Nanobody design against a bacterial bifunctional deaminase-reductase C-terminal domain-containing protein

Target sequence, possibly a single domain of the protein: MTKLRVDFFTISLDGYGAGPNQSLDNPLGVGGESLHDWFVVTRAFRHMAGQNDGETGIDNDFAERGTKNLGAFIMGRNMFGPPQGGNWVNDTWKGWWGDNPPYHGPVFILTHYPRASITMEGGTTFHFVNDGIHAALKRATEAANGKDIRLAGGVATIRQYLQAGLIDQLHIPISPIILGTGEALFSGIDLLKLGYVVTEHVPTARATHIVLAKRK

Starting nanobody, numbered sequentially rather than by an antibody scheme: QVQLQESGGGLVQAGGSLRLSCAASGRTSIINGMGWFRKAPGKEREFVAAINLTYNLTYYADSVKGRFAFSRDNAKNTVYLQMNSLKPEDTAVYYCVATRGLLGPGGTEGDYDYWGQGTQVTVSS

Predicted structure:
């Protein structure tokens, strides 16, 4: 059965998935670049970036787990970029990863501004969806062909799917930094009422890995 | 906007070395990657090297791997390409390039938003 999963979506110790004022100057918001210190050293990340190195261990095990059994991806416009939305005034933008992004499959981008699909090298295709989170999920489920769907982010998009009760599992690493402000992932959300339980809680030197799963 | 200015080109004998510089000015905080392309007479522009500035990841074309190396000076918004063991086939106009993108090996011209004017490198036999 196809699952909608959040994988390795890091928050600060005080609950923010991005700092404030995300922009081209600060893609993760002011102060947010340190959120991913645990992830960028892993073999999983280094392989996504075309390198042959990286650390193994518990952090890497969680990162690699999040890349498996995926048939489709969903992300918000701000995660695809450029930040600050609007009409596609610079239509040369192809995302953050250059000409061969690490998705290798269909990626559905939630936006109010439709755009023609972009076929990338390496099997990635970006599709732009302007009719909401349910339509994107339906298309991603059909495209996933029995595999899972990664809900890649950002915070606002994860919150929409979470509040709609549509996310089956979340892997949320907690980075040991304090942002103080920014994009709060869980603010105003009653995870227990939504039926989530903690299924894993694993600390490492760089992060604490929490896995939340819906009981049914 | 971002402007890129190359320097350090010139004439050198085969086996010699040159160091190219590229200084970025303007809104440089939006630049997450920099690199070099080259255009030889009668050939299409080709990728030479790139660096991801966020994660300090470097990428090189096979024809230059082991001979060319990046370095950078963040205080001056400048990257350098050290070119060693130069060959006549390295003769080209070298263009500094920059991108707002975070990652990628950078082998495609369309990945780069900003281009310098170019600097001539001539390697004589």
């Amino acid at each position: 059965m196809t699952k909608l999963r959040v994988d390795f979506f890091t928050i600060s110790l005080d609950g923010y998935g991005a700092g404030p004022n995300q922009s081209l100057d600060n893609p993760l918001g002011v102060g947010g670049e340190s959120l991913h210190d645990w992830f960028v050293v892993t073999r999983a990340f280094r392989h996504m970036a075309g390198q042959n190195d990286g650390e193994t261990g518990i952090d890497n095990d969680f990162a690699e787990r999040g890349t498996k059994n995926l048939g489709a991806f969903i992300m918000g416009r701000n995660m695809f970029g450029p930040p600050q939305g609007g009409n596609w005034v610079n239509d040369t933008w192809k995302g953050w990863w250059g000409d061969n992004p690490p998705y290798h499959g269909p990626v559905f981008i939630l936006t109010h501004y439709p755009r023609a699909s972009i076929t990338m090298e390496g099997g990635t295709t970006f599709h732009f969806v302007n009719d909401g989170i349910h339509a994107a999920l339906k298309r991603a489920t059909e495209a996933a062909n029995g595999k899972d769907i990664r809900l890649a982010g950002g915070v606002a998009t994860i919150r929409q799917y979470l509040q709609a009760g549509l996310i089956d599992q979340l892997h949320i690493p907690i980075s040991p930094i304090i942002l103080g402000t920014g994009e709060a992932l869980f603010s105003g959300i009653d995870l227990l009422k939504l039926g989530y339980v903690v299924t894993e809680h694993v600390p490492t030197a760089r992060a604490t890995h929490i896995v939340l799963a819906k009981r049914k | 906007q971002v402007q890129l200015q190359e320097s350090g080109g010139g004439l050198v004998q085969a086996g010699g070395s040159l160091r190219l510089s590229c200084a970025a000015s303007g809104r440089t905080s939006i630049i997450n990657g920099m690199g070099w392309f080259r255009k030889a007479p009668g050939k299409e522009r080709e990728f030479v090297a790139a660096i991801n500035l966020t994660y300090n990841l470097t990428y090189y074309a096979d024809s230059v791997k082991g001979r060319f190396a990046f370095s950078r000076d963040n205080a001056k918004n400048t990257v350098y390409l050290q070119m060693n063991s130069l060959k006549p086939e390295d003769t080209a106009v070298y263009y500094c390039v920059a991108t707002r993108g975070l990652l990628g090996p950078g082998g495609t011209e369309g990945d780069y938003d900003y281009w310098g004017q170019g600097t001539q490198v001539t390697v004589s036999s």

Nothing was measured in the laboratory; all structures and effects on binding are a model's predictions.

1. The first candidate combined Y59F in CDR2 with G101A and L102I in CDR3, and predicted affinity decreased. F59 lay against target A49 and Q51 but lacked the tyrosine's hydrogen bond to the A49 backbone. A101 rested on target W96, while I102 touched target P27 and W96 without the backbone hydrogen bond that L102 had made to W96. The lost bonds may have mattered, but no edit was isolated. The starting design remained the current lead.

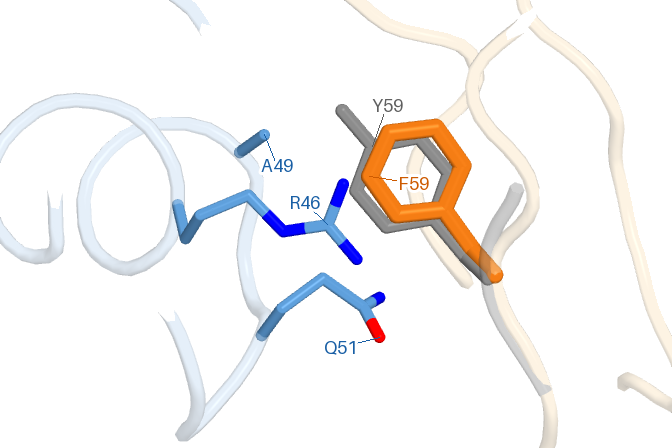
Y59F near target R46, A49 and Q51, with the old binder laid onto the new pose, the old side chain gray, the new one orange and target residues blue. Dashes in these pictures mark polar contacts in a single prediction; the discussion ignores those that don't recur across predictions.

2. With L103F alone in CDR3, predicted affinity increased. The leucine had touched target W97, whereas the phenylalanine reached target F45, W96 and W97 and made a backbone hydrogen bond with W96. A broad ring probably suited this aromatic cluster better. CDR2 contacts also changed: binder T54 and Y55 gained contact with target E33, and binder Y59 lost its hydrogen bond to target A49. This candidate became the current lead.

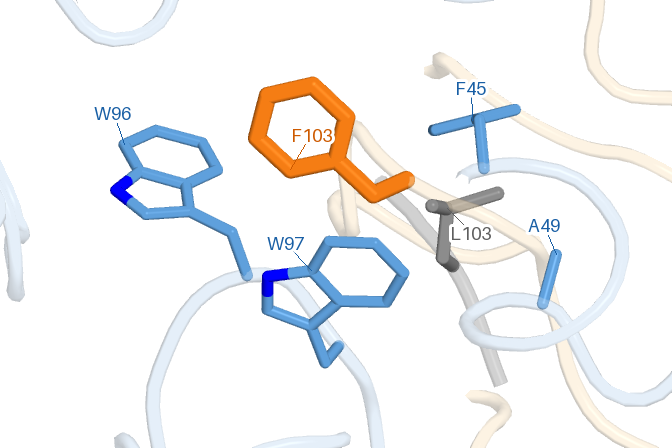
L103F with target F45, A49, W96 and W97.

3. The CDR3 edit D111G was predicted to be tolerated. The aspartate had rested on target G98 and hydrogen-bonded to the backbone of target D99. Glycine gave up the G98 contact but bonded to D99 through its own backbone, suggesting that the acidic side chain added little on balance. The edit was not kept.

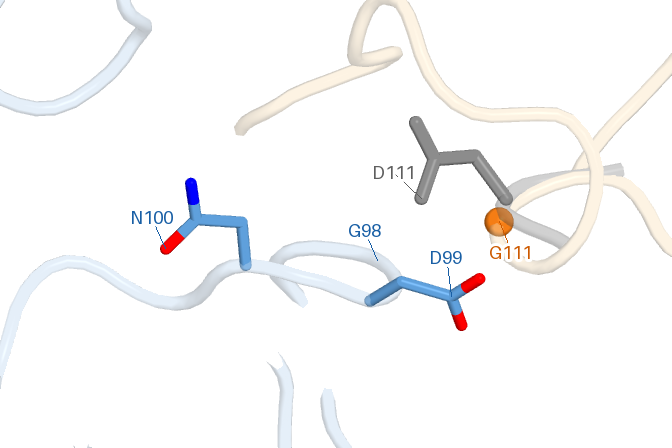
D111G beside target G98, D99 and N100.

4. Y59D in CDR2 left computed binding about level. The tyrosine had lain against target A49 and Q51; the aspartate formed a salt bridge with target R46 and a hydrogen bond to Q51. These polar contacts may only have repaid the loss of the ring and the cost of drawing charged groups out of water. The current lead kept Y59.

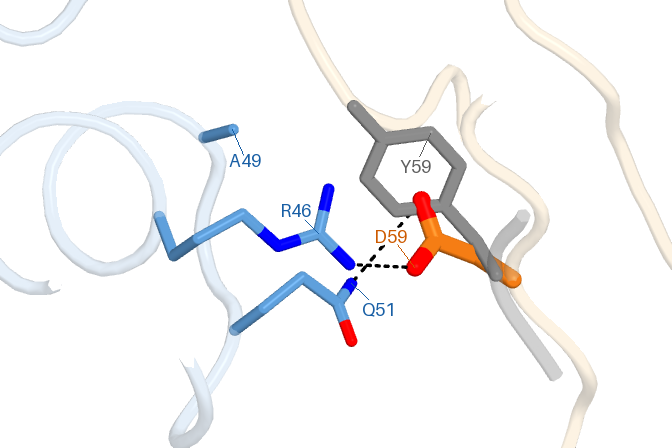
Y59D with target R46, A49 and Q51.

5. After Y55N in CDR2, computed binding went down sharply. The tyrosine had fitted against target E33, H36 and V40 and hydrogen-bonded to the E33 backbone. The candidate could not be placed reliably, so its contacts were unknown, but a short polar amide probably could not cover this helical surface as the ring had. The edit was dropped.

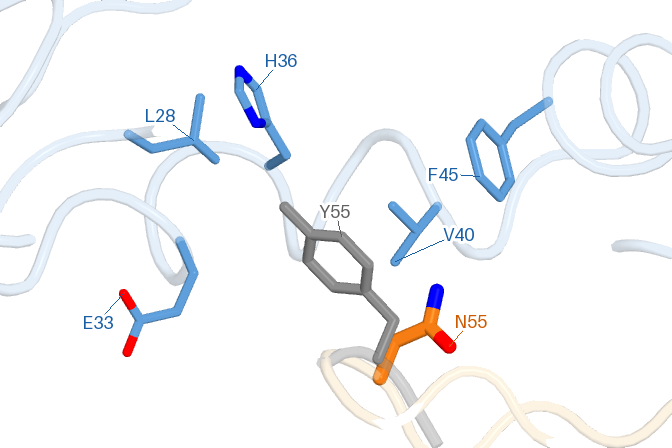
Y55N laid onto the earlier design's pose, with target L28, E33, H36, V40 and F45.

6. Y55P and Y59L in CDR2, together with G101L in CDR3, were predicted to be severely damaging. P55 retained only the contact with target V40, and L59 only that with target Q51. L101 spread across target W96, W97 and G98, while binder T108 lost its hydrogen bond to target D99. Removing the ring at binder position 55 was a plausible cause, given candidate 5, although the other edits could have contributed. None was carried forward.

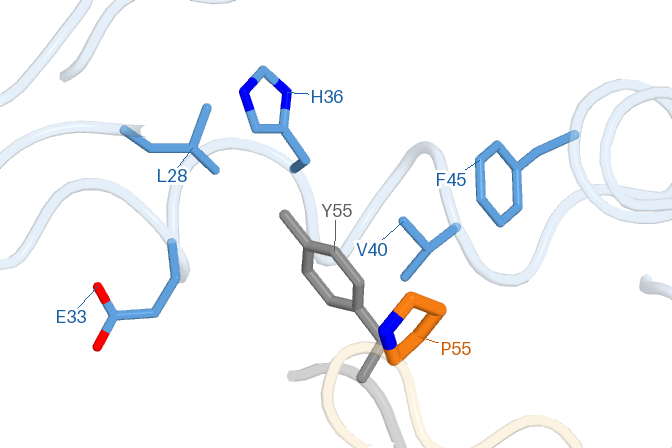
Y55P among target L28, E33, H36, V40 and F45.

7. This candidate carried L57V and Y59R in CDR2 and L102V in CDR3, and its predicted affinity decreased greatly. In the current lead, L57 touched target F45 and R46, Y59 touched target A49 and Q51, and L102 sat among target P27, L28 and W96. No dependable pose emerged after the edits. The shorter valines might have fallen short of their partners, or the arginine might have been repelled by target R46, but neither idea could be checked. The current lead stood.

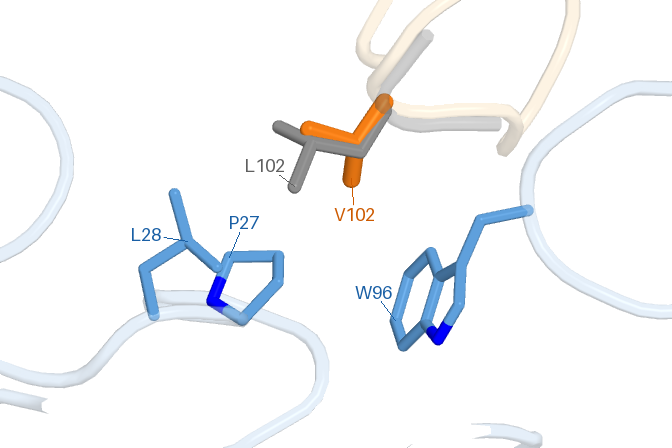
L102V with target P27, L28 and W96.

8. L57H in CDR2 brought a large decrease in predicted affinity. The leucine had leaned on target F45 and R46, and the model found no trustworthy placement for the histidine variant. Because this edit came alone, it showed that binder position 57 was sensitive, perhaps because a rigid, polar ring fitted poorly where a flexible hydrocarbon had been. L57 was retained.

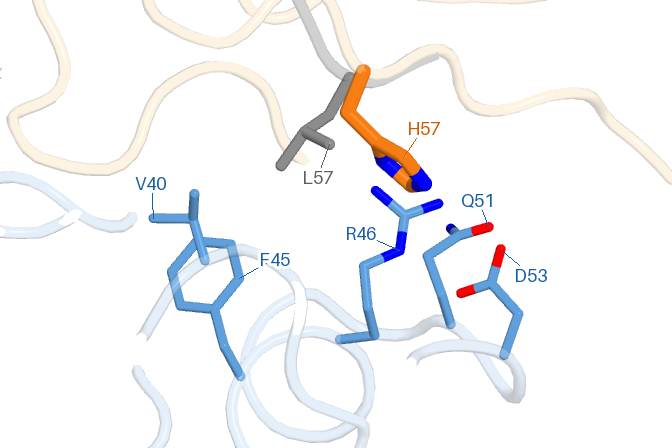
L57H laid onto the earlier design's pose, near target V40, F45, R46 and Q51.

9. With I30T in CDR1, T58E in CDR2 and F103V in CDR3, computed binding went down steeply. The pose shifted, and V103 only grazed target W97, where the phenylalanine had engaged the whole aromatic cluster. T30 lost contact with target L24, and binder S29 lost its hydrogen bond to target D25. The backbone bond at binder position 58 moved from target R46 to Q51. Blaming the lost ring would fit candidate 2, but the other edits and the shift prevented a firm assignment. The candidate was set aside.

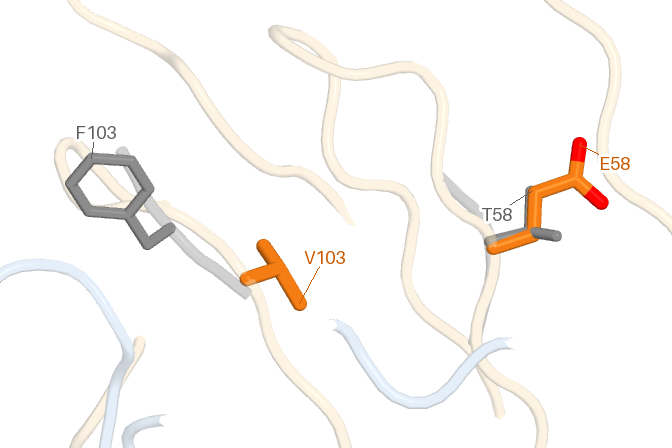
F103V and T58E, with the old binder laid onto the new pose.

10. T54R and Y55W in CDR2, together with P105L in CDR3, were predicted to be advantageous. W55 preserved the tyrosine's contacts with target E33, H36 and V40, including the hydrogen bond to the E33 backbone, and also reached target L28. R54 exchanged the threonine's contact with target E33 for a hydrogen bond to the backbone of target D25. L105 brushed target A49 and Q51, where the proline had made no lasting contact, and binder L57 moved from target F45 to V40. The larger ring and the new bond were both plausible contributors, though neither was tested alone. All three edits passed into the current lead.

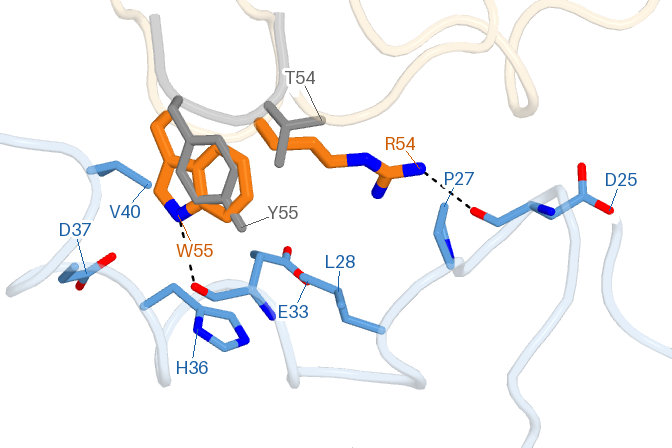
Y55W and T54R with target D25, L28, E33, H36 and V40.

11. S29A in CDR1, T58A in CDR2 and D111Q in CDR3 made computed binding go down. A29 still touched target D25 but had no hydroxyl to bond with it. Q111 stayed on target G98 without the hydrogen bond to the backbone of target D99, while A58 preserved the backbone bond to target R46. Either lost bond could explain the decrease; the tolerated glycine at binder position 111 had kept a link to D99. The edits were discarded.

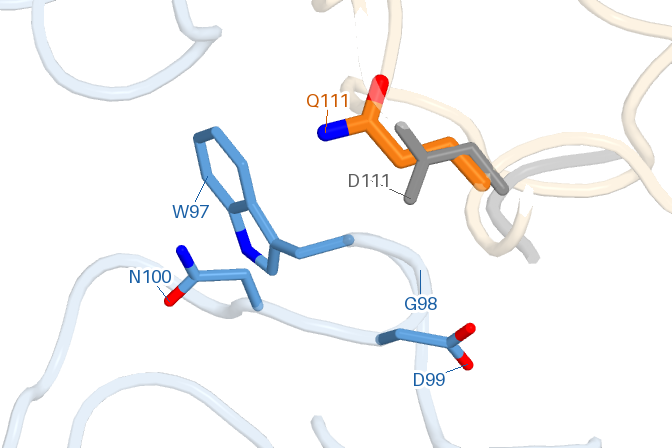
D111Q near target W97, G98, D99 and N100.

12. For T58I in CDR2, predicted affinity was essentially unchanged. The threonine had made a backbone hydrogen bond to target R46, whereas the isoleucine had no persistent contact with the target. That bond therefore appeared dispensable. The current lead kept T58.

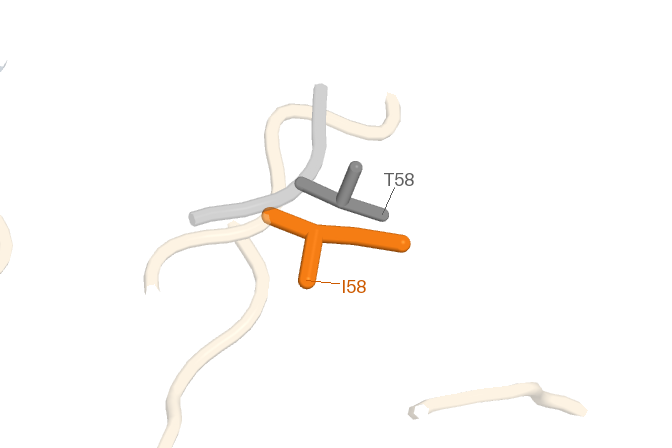
Close-up of the binder edit T58I.

13. T108R in CDR3 was predicted to be tolerated. The threonine had only skimmed target D99 and E121, while the longer arginine lay against target N100 and formed a salt bridge with E121. As in candidate 4, a new charge pair gave no clear benefit, possibly because desolvating and ordering the side chain offset the attraction. The edit was not adopted.

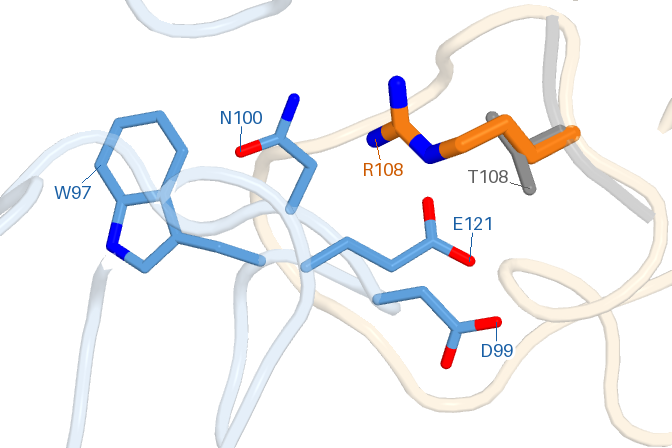
T108R with target W97, D99, N100 and E121.

14. The CDR2 edits W55V, L57E and Y59L decreased predicted affinity by a wide margin. They removed the ring spanning target L28, E33, H36 and V40, put a charge where leucine had met the nonpolar V40, and replaced the tyrosine lying on target R46 and Q51. The resulting pose was too uncertain to interpret. The outcome agreed with the single edits at binder positions 55 and 57, without showing which mattered more. The current lead was unchanged.

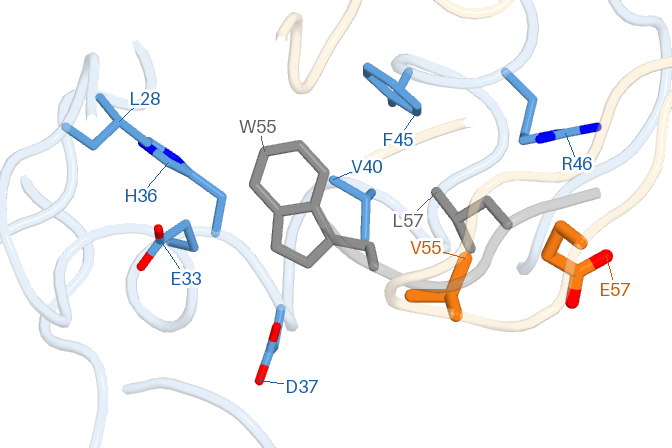
W55V and L57E with target L28, E33, H36, V40, F45 and R46.

15. With I30A in CDR1, Y59F in CDR2 and G104L in CDR3, computed binding held steady. A30 made only faint contact with target L24 and D25, where the isoleucine had sat closely, and F59 kept target Q51 but lost R46. L104 grazed target W96, W97 and G98 without the glycine's backbone hydrogen bond to W96. Meanwhile, binder L105 settled against target F45, A49 and Q51, which may have compensated for these losses. The edits were not carried forward.

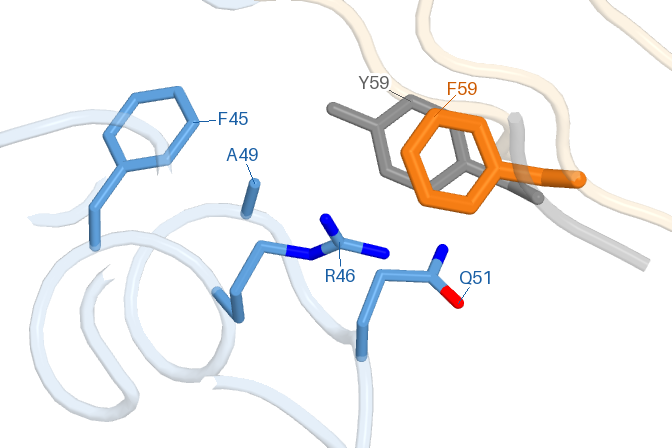
Y59F beside target F45, R46, A49 and Q51.

16. R100M in CDR3 made no appreciable difference to predicted affinity. Both arginine and methionine lay against target W93, suggesting that this contact relied on a long side chain more than on a positive charge. The current lead kept R100.

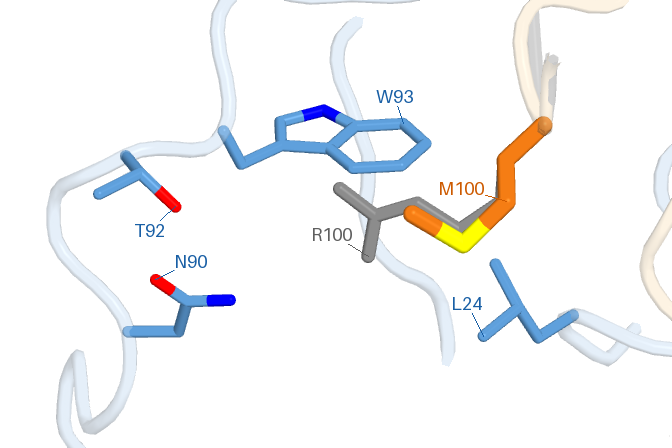
R100M with target L24, N90, T92 and W93.

The best design overall was candidate 10, which carried T54R, Y55W, L103F and P105L. Its predicted affinity was far higher than that of the starting nanobody, and its interface was modelled with moderate confidence.

Final sequence: QVQLQESGGGLVQAGGSLRLSCAASGRTSIINGMGWFRKAPGKEREFVAAINLRWNLTYYADSVKGRFAFSRDNAKNTVYLQMNSLKPEDTAVYYCVATRGLFGLGGTEGDYDYWGQGTQVTVSS

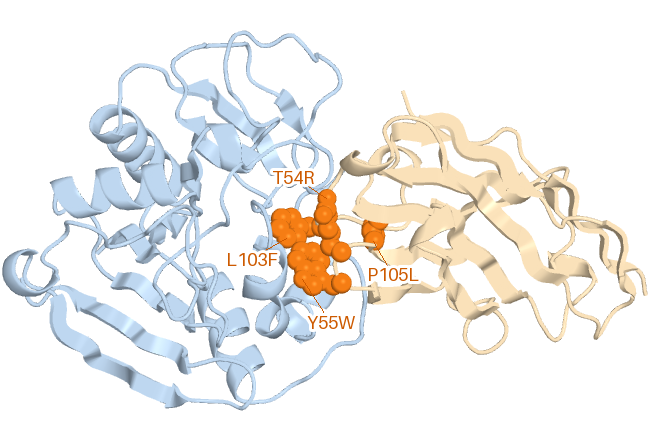
The whole final complex, with the target pale blue, the binder pale orange and the side chains that differ from the start as orange spheres.

The predictions favored two aromatic anchors on the binder. One was phenylalanine at position 103, set against target F45, W96 and W97. The other was tyrosine or tryptophan at 55, covering target E33, H36 and V40 and hydrogen-bonding to the E33 backbone. Leucine was favored over histidine at binder position 57, near target V40 and F45. Binder L102 lay on target P27, L28 and W96, in a stretch of CDR3 whose backbone bonded to W96; both candidates that replaced it fared worse, though each carried other edits.

The favored design also surrounded target D25 with polar partners from binder R27, S29 and R54, and linked binder position 111 to target D99, but the separate worth of these bonds was not established. Binder positions 58, 59, 100, 108 and 111 each accepted a single edit with little predicted effect, and new salt bridges to target R46 or E121 brought no clear gain. The predictions argued against small side chains at binder positions 55 and 103, against polar or charged ones at 57 and, more tentatively, against beta-branched ones at 102.